# A nanobody against an alphaproteobacterial carrier domain

The surface this nanobody covers is made of helices and their adjoining loops, with a hydrophobic patch bordered by acidic side chains. It belongs to a carrier domain-containing protein from Alphaproteobacteria, and the sequence here may be just one domain of that protein.

Target: MVGDGIDVETAVRGVLGDVLGLGDARTAALEPGTPLFGAMPELDSMAVAGLLTELEDRLGIIIDDDEVDGELLESFGALVAFAKAKVAKAA

Starting nanobody (VHH): QLQLVESGGGLVQAGGSMRLSCAASGSLIGYVVGWHRQAPGKQRELVAAIFLKLTSYDDSVKGRFTISRDNTKNTVYLQMNSLKVEDTAVYYCARAHRRSPSELYWGQGTQVTVSS

Modelled complex:
């Protein structure tokens, strides 16, 4: 799974774009330092719930509810790092 | 086996405040919990929702209502301030696990009546 033809960053970028309805330009503009929580009005409680579920589906991982804290939503880079760690454990 | 019990409704004068409670029999982590309301002759509408520490509100209540949770009591609250007659409705607590968002579980509802 990890490094097996799936680029985790690309998948996370796609999930954010799809769930938040960002459009192609905003989706492509996501950078590791791009703040998420509190910086994007699209990222409300319902969007976060959908985001986590879609990440599980697209990456084939399970996100335990007790793993979800404020740090993983701090920035695009934090979310990608979290997803990479989960994909590595699923192997 | 998870159950939701609403409380705190009643009669209040316009401009007043009221707090509703939604007590769950188990953990609400992983659930989106929402307060909905249904006024007479109207469709049920989502008023506020909470997931983890994140909240969302309908524009009609933003700035007046606050949703919050107490994880030690497995309880979600709706603090309603500056109440208006149009806030009169039956208020329902509902929850759905984020992985099954169409599988809503509803409480029985609590009546809120705002008199002029």
């Amino acid at each position: 799974m990890v490094g097996d033809g799936i680029d985790v960053e690309t998948a996370v970028r796609g999930v954010l774009g799809d769930v938040l309805g960002l459009g192609d330009a905003r989706t492509a503009a996501l950078e590791p330092g791009t703040p998420l929580f509190g910086a994007m009005p699209e990222l409300d409680s319902m969007a976060v719930a959908g985001l986590l579920t879609e990440l599980e589906d697209r990456l084939g991982i399970i996100i335990d509810d007790d793993e979800v804290d404020g740090e993983l939503l701090e920035s695009f880079g934090a979310l990608v790092a979290f997803a990479k760690a989960k994909v590595a454990k699923a192997a | 086996q998870l159950q939701l019990v609403e409380s705190g409704g009643g009669l209040v004068q316009a401009g007043g405040s009221m707090r509703l409670s939604c007590a769950a029999s188990g953990s609400l982590i992983g659930y989106v919990v929402g307060w909905h309301r249904q006024a007479p002759g109207k469709q049920r509408e989502l008023v506020a929702a909470i997931f983890l520490k994140l909240t969302s509100y309908d524009d009609s209540v933003k700035g007046r209502f606050t949703i919050s949770r107490d994880n030690t009591k497995n309880t979600v609250y709706l603090q309603m301030n500056s109440l208006k007659v149009e806030d009169t409705a039956v208020y329902y607590c509902a929850r759905a696990h984020r992985r099954s968002p169409s599988e809503l579980y509803w409480g029985q509802g609590t009546q809120v009546t705002v008199s002029s």

On the target, M46, V48, A49 and L52 form the helical part of the patch, with S45 at its edge and F37 and V68 contributed by loops. The acidic residues are D44, E56, D64, D65, D66 and D69. Numbering is sequential along each chain and follows no antibody scheme.

Nothing here comes from an experiment: structures and effects on binding are all model predictions. Each design is compared with the parent sequence, meaning the best one so far, from which it is made.

## G30S

With G30S in CDR1, the design outperforms the starting sequence in silico. The start has no reliable placement on the target, whereas the new serine hydrogen-bonds to target D65. A hydroxyl is a natural partner for a carboxylate, and giving up glycine may also steady the loop. S30 is carried forward.

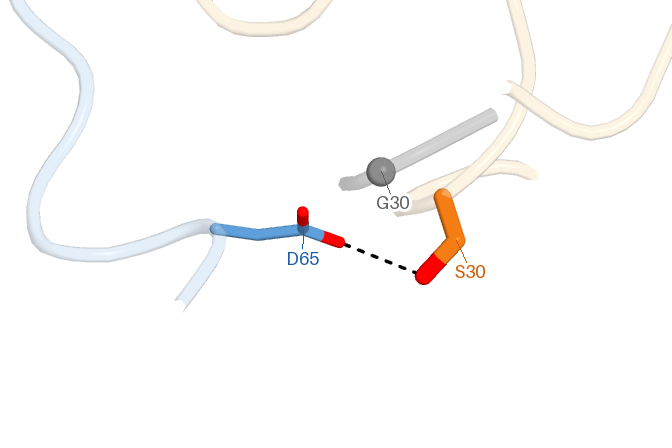
G30S beside target D65, with the old residue in gray, the new side chain in orange and the target in blue. In every panel, a dashed line is a polar contact in that particular model; the text goes by what most predictions agree on, which may be fewer bonds.

## R99D

The CDR3 charge reversal R99D outperforms the parent sequence by a wide margin in silico. R99 forms a salt bridge with target E56, while D99 puts a negative charge near that same glutamate. This ought to be unfavorable, so the contacts do not explain the gain. One possibility is that the loop sits better without two consecutive arginines. D99 joins S30 in the parent sequence.

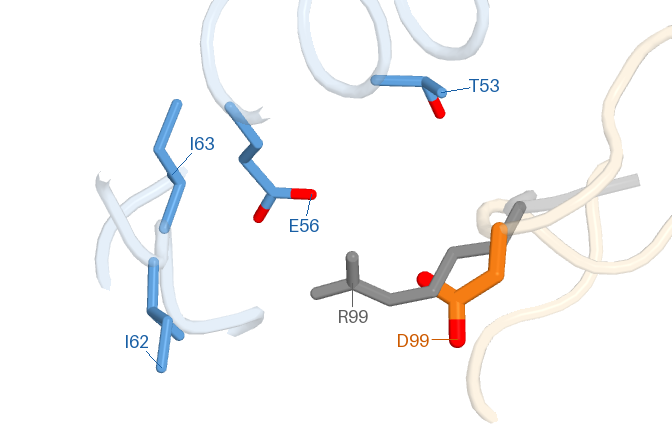
R99D with target T53, E56, I62 and I63.

## F51I/L54H

The paired CDR2 replacements F51I/L54H underperform badly in silico. In the parent sequence, F51 lies against target S45, V48, A49 and L52. Binder L54 meets target F37, V48 and D69, and its backbone hydrogen-bonds to S45. The variant cannot be placed with confidence. A branched isoleucine and a more polar histidine may fit this hydrophobic patch poorly, but their effects cannot be separated.

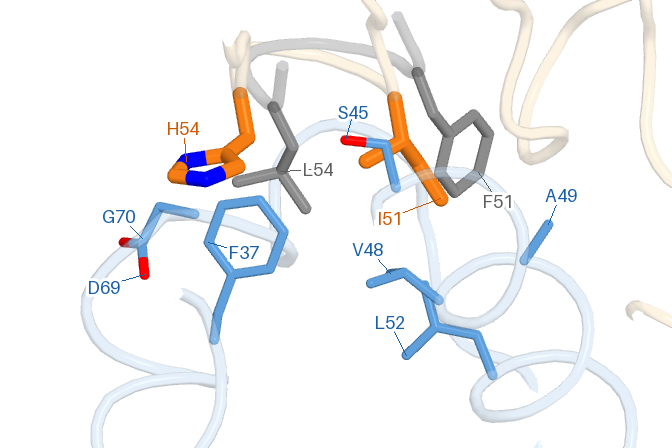
F51I/L54H with target residues including F37, V48, A49, L52 and D69.

## F51D

F51D alone also underperforms heavily in silico. The ring that covers target V48, A49 and L52 gives way to a short carboxylate, and no dependable pose remains. Burying a charge against nonpolar side chains means stripping away its water with little in return, a likely reason for the loss.

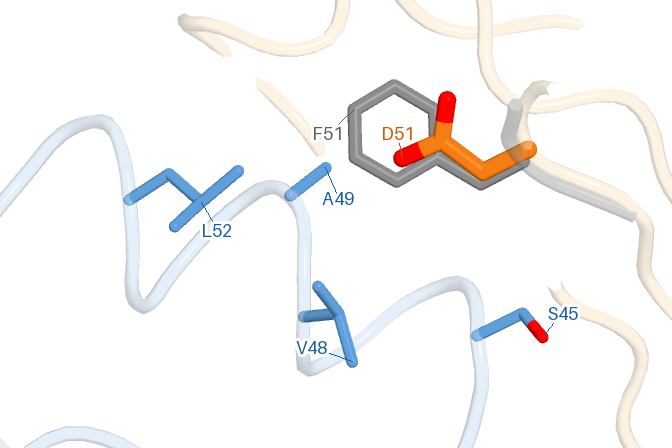
F51D laid onto the parent's pose, with target S45, V48, A49 and L52.

## R98Y

In silico, the CDR3 replacement R98Y greatly underperforms the parent sequence. R98 makes salt bridges with target E56 and D65 and a hydrogen bond to the backbone of I63, while its own backbone bonds to target T53. With tyrosine, the binder's position becomes uncertain. A neutral ring presumably cannot replace a charged group that donates hydrogen bonds in several directions.

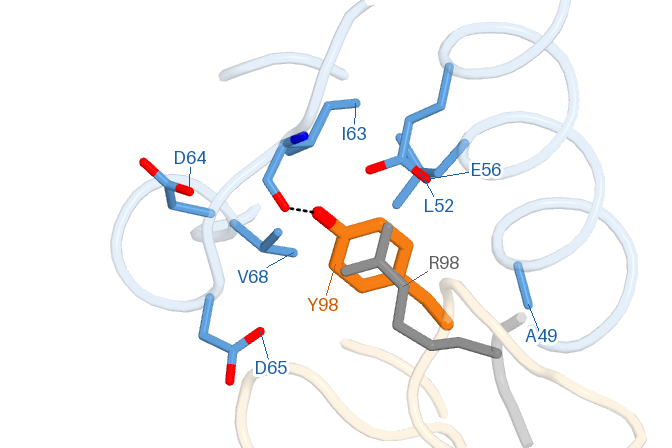
R98Y among target residues including E56, I63, D64 and D65.

## F51S

The F51S design underperforms by a large margin in silico. Phenylalanine's packing against the target helix from S45 to L52 is exchanged for a complex with no well-defined arrangement. Serine is uncharged, so charge alone is unlikely to account for the aspartate result. Both replacements remove hydrophobic bulk, which is the simpler explanation.

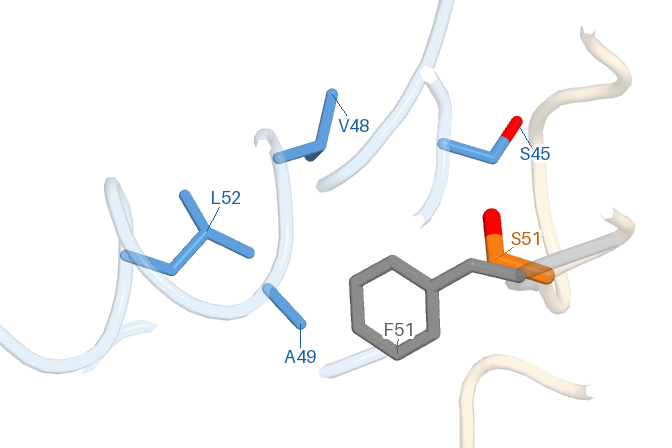
F51S superimposed on the parent's pose, beside target S45, V48, A49 and L52.

## S30Y/F51L

Combining S30Y with F51L gives a design that strongly underperforms in silico. The replacements alter both the CDR1 hydrogen bond to target D65 and the CDR2 packing around target V48 and A49, and the model finds no convincing pose. Tyrosine may be too large for the serine's place, or leucine may cover the patch less well. This pair cannot tell us which.

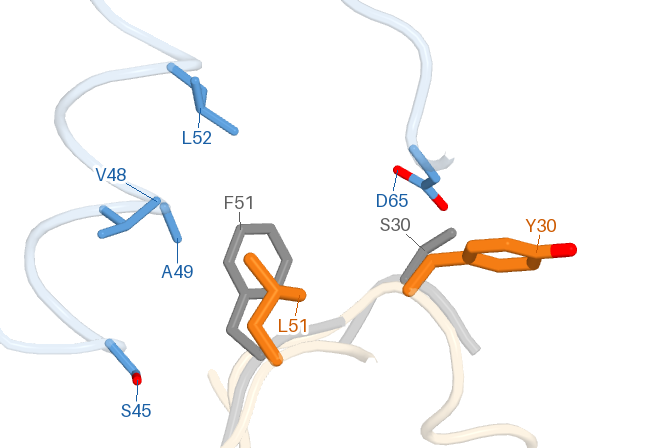
S30Y/F51L laid onto the parent's pose, with target S45, V48, A49, L52 and D65.

## R98T/D99Y

R98T/D99Y, at adjacent CDR3 positions, underperforms severely in silico. Tyrosine removes the like charge near target E56, but threonine removes the arginine that bridges E56 and D65. The resulting pose is too uncertain to interpret. If position 99 brings any relief, it is not enough to rescue the pair.

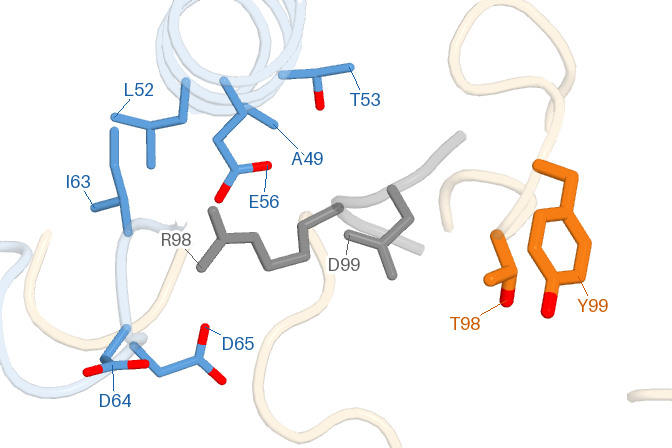
R98T/D99Y overlaid on the parent's pose, near target T53, E56, I63 and D65.

## R98T

On its own, R98T still underperforms the parent sequence by a long way in silico. Threonine is short and neutral, with no means of reproducing the salt bridges to target E56 and D65, and again the binder has no settled placement. Losing R98 is therefore sufficient for a large drop, while the separate effect of D99Y remains unknown.

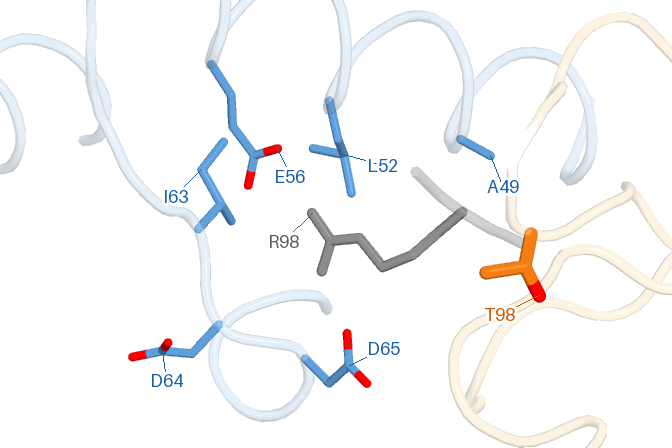
R98T on the parent's pose, with target residues including E56, I63 and D65.

## S30A

The small replacement S30A underperforms sharply in silico. Serine hydrogen-bonds to target D65, whereas alanine keeps no consistent contact with the target. The two side chains differ only by a hydroxyl, which suggests that the benefit of serine comes from that group more than from simply stiffening a glycine position.

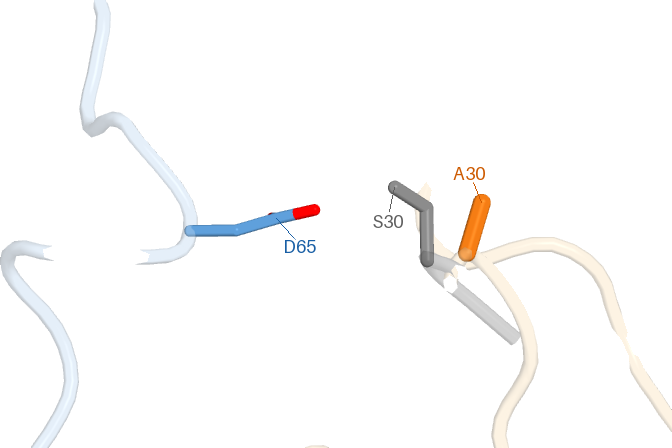
S30A next to target D65.

## S30G/T55E

S30G/T55E underperforms the parent sequence in silico. Glycine only grazes target D65, so the hydrogen bond is gone. In CDR2, E55 is as marginal to target F37 and S45 as T55 is. The loss agrees with the earlier advantage of serine over glycine, although an extra negative charge facing an acidic target could also contribute.

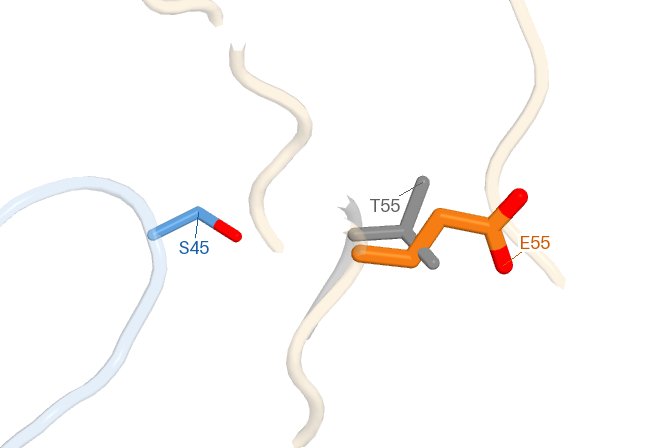
The T55E replacement of this pair, with target S45.

## T55I

T55I outperforms the parent sequence in silico. Isoleucine, like threonine, only brushes target F37 and S45, and the new contacts appear elsewhere: binder framework residue L46 now rests against target D44, and binder S56 against target F37. The effect may be indirect, through a small adjustment in how CDR2 and the framework sit. The parent sequence now carries G30S/T55I/R99D.

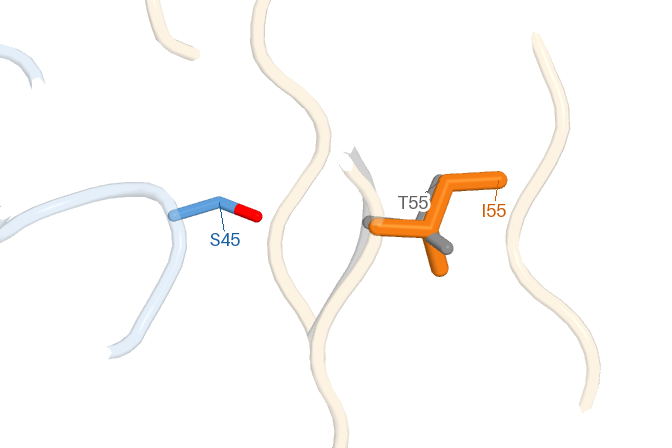
T55I beside target S45.

## R98K

The charge-preserving R98K underperforms the new parent sequence by a wide margin in silico. Lysine holds none of arginine's contacts with target T53, E56, I63 or D65. Packing is also lost between binder A49 and target M46, and between binder P101 and target T53. Positive charge seems insufficient here, and the broad, flat guanidinium group is probably what lets arginine engage several partners together.

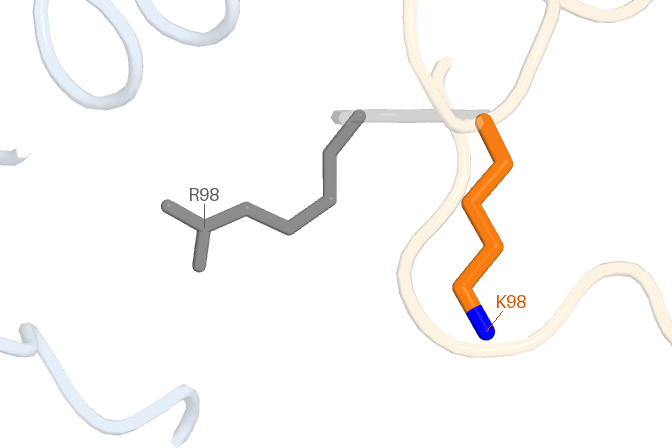
R98K with the earlier binder laid onto the new pose, and no target residue near enough to be drawn.

## L104P

Near the end of CDR3, L104P underperforms in silico. Leucine leans on target M46, while proline makes no lasting contact, and binder A49 loses its hold on that methionine too. Proline both shortens the hydrophobic reach and constrains the backbone, and either could loosen this part of the interface.

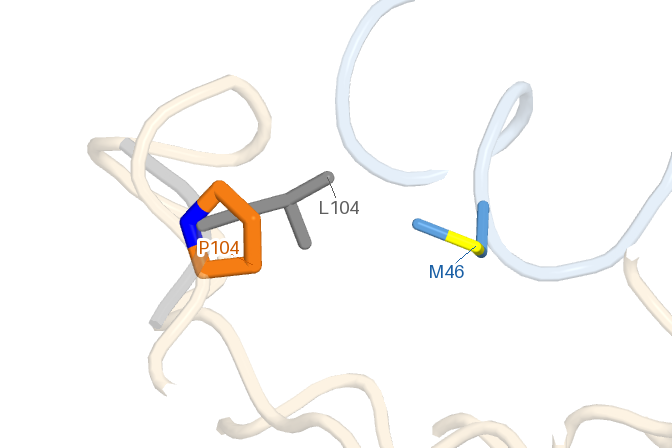
L104P with target M46.

## R98N

A design carrying R98N greatly underperforms in silico. In place of the arginine network around target E56, I63 and D65, there is no trustworthy pose. Asparagine can donate hydrogen bonds, but it lacks the length and charge that this acidic site appears to require.

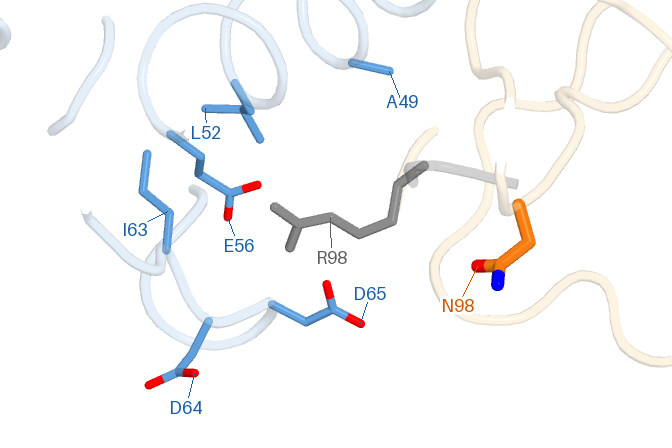
R98N laid onto the parent's pose, near target E56, I63, D64 and D65.

## S30N

In silico, S30N underperforms the parent sequence heavily. Asparagine makes only glancing contact with target D65, where serine forms a hydrogen bond. Taken with the alanine and glycine results, this suggests that the position needs a donor at a particular distance and angle, which a longer polar side chain does not supply.

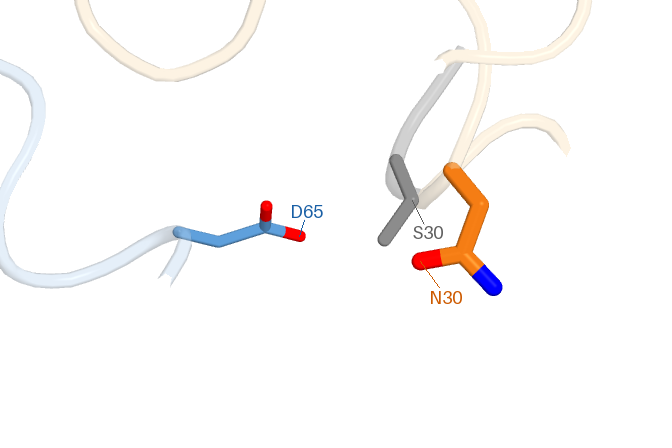
S30N beside target D65.

## V32H/F51H

The double replacement V32H/F51H underperforms drastically in silico. In the parent sequence, CDR1 residue V32 sits against target M46, and F51 covers target S45, V48, A49 and L52. With both histidines, the model cannot settle on a binding geometry. Polar ring nitrogens are plausibly ill suited to these largely nonpolar contacts, though neither replacement is tested alone.

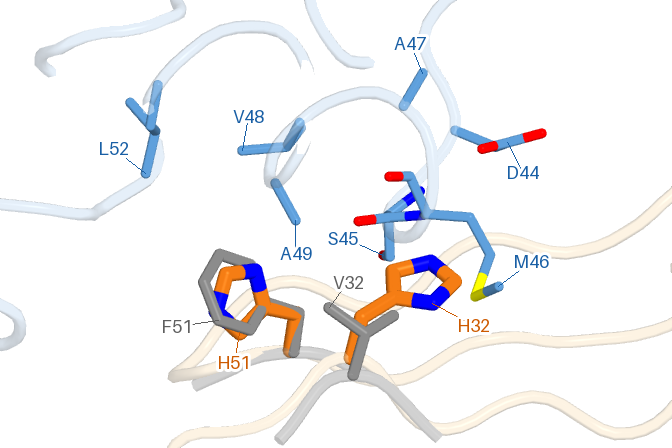
V32H/F51H on the parent's pose, with target residues including M46, V48, A49 and L52.

## R98Y in the T55I background

Made in the parent sequence that includes I55, R98Y again underperforms by a large margin in silico. The arginine that pairs with target E56 and D65 is gone, and no reliable pose emerges. The packing gained with T55I evidently does not make up for it.

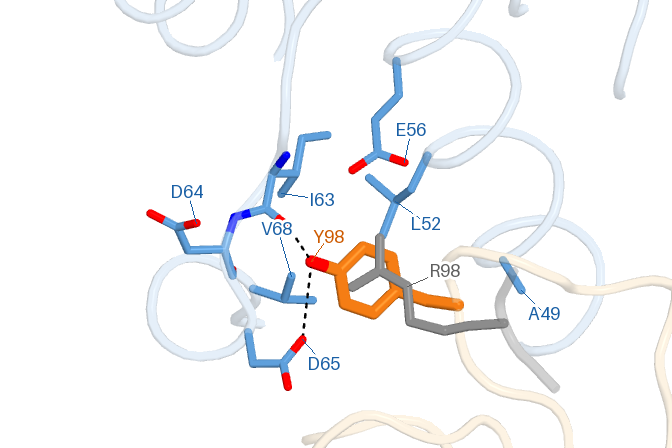
R98Y with target residues including E56, I63, D65 and V68.

## I50Y/F51L

The adjacent CDR2 replacements I50Y/F51L outperform the parent sequence in silico. Y50, like I50, scarcely reaches target S45. L51 keeps the packing against target V48 and A49 but gives up that against S45 and L52. Elsewhere, binder L54 gains contact with target V68, while binder A49 loses contact with target M46.

These exchanges do not clearly explain the gain, and neither replacement can take the credit alone. Leucine is acceptable at position 51 in this setting, which casts suspicion on S30Y in the earlier S30Y/F51L pair, although the backgrounds differ. Y50 and L51 are both kept.

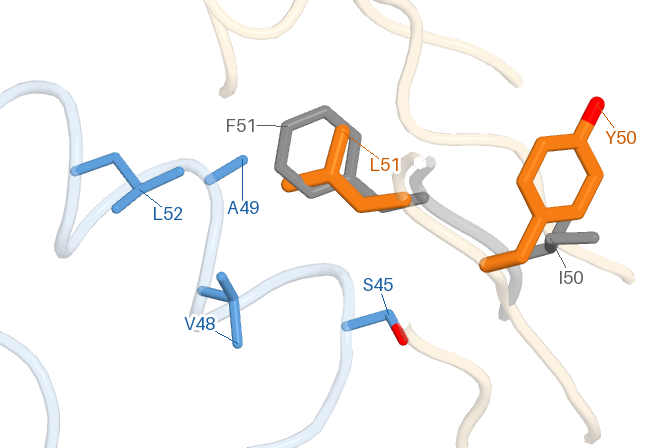
I50Y/F51L with target S45, V48, A49 and L52.

## The resulting sequence

The best design overall carries G30S/I50Y/F51L/T55I/R99D. It far outperforms the starting sequence in silico, and its interface is predicted with confidence.

Final nanobody: QLQLVESGGGLVQAGGSMRLSCAASGSLISYVVGWHRQAPGKQRELVAAYLLKLISYDDSVKGRFTISRDNTKNTVYLQMNSLKVEDTAVYYCARAHRDSPSELYWGQGTQVTVSS

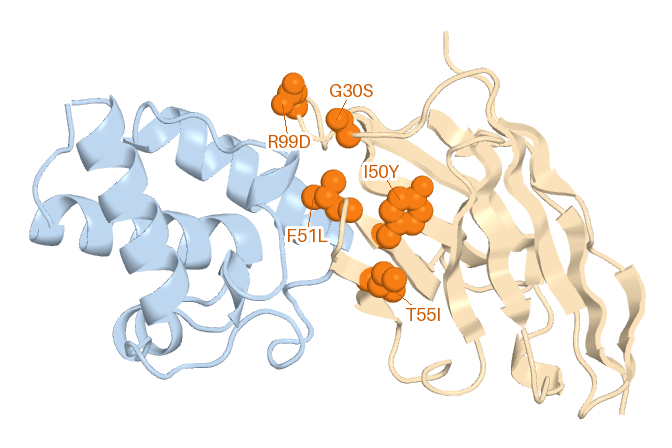
The whole final complex, with the target in pale blue, the binder in pale orange and the side chains that differ from the start as orange spheres.

## What this target wants from a binder

Along the acidic border, the predictions favor precisely placed hydrogen-bond donors. Binder R98 bridges target E56 and D65 and reaches the backbone of I63, and lysine, asparagine, threonine and tyrosine all do far worse there. Binder S30 offers a short hydroxyl to target D65, which glycine, alanine and asparagine fail to replace. Positive charge is not favored everywhere, since aspartate does far better than arginine at binder position 99 despite lying near target E56.

Over the hydrophobic patch, the predictions favor nonpolar side chains of adequate size. Binder position 51 covers target V48 and A49 with phenylalanine, or with leucine when accompanied by Y50. Binder L54 spans target F37, V48, V68 and D69, while binder V32, L46 and L104 gather around target M46. Backbone hydrogen bonds from binder A49, L54 and S56 hold target S45, and isoleucine is preferred to threonine at binder position 55 despite little direct contact.

For predicted binding, the changes to avoid are replacing R98, removing or displacing the S30 hydroxyl, putting a small polar or acidic residue at position 51, and introducing proline at position 104. Histidines facing the hydrophobic patch also look unfavorable, although that evidence comes only from paired replacements.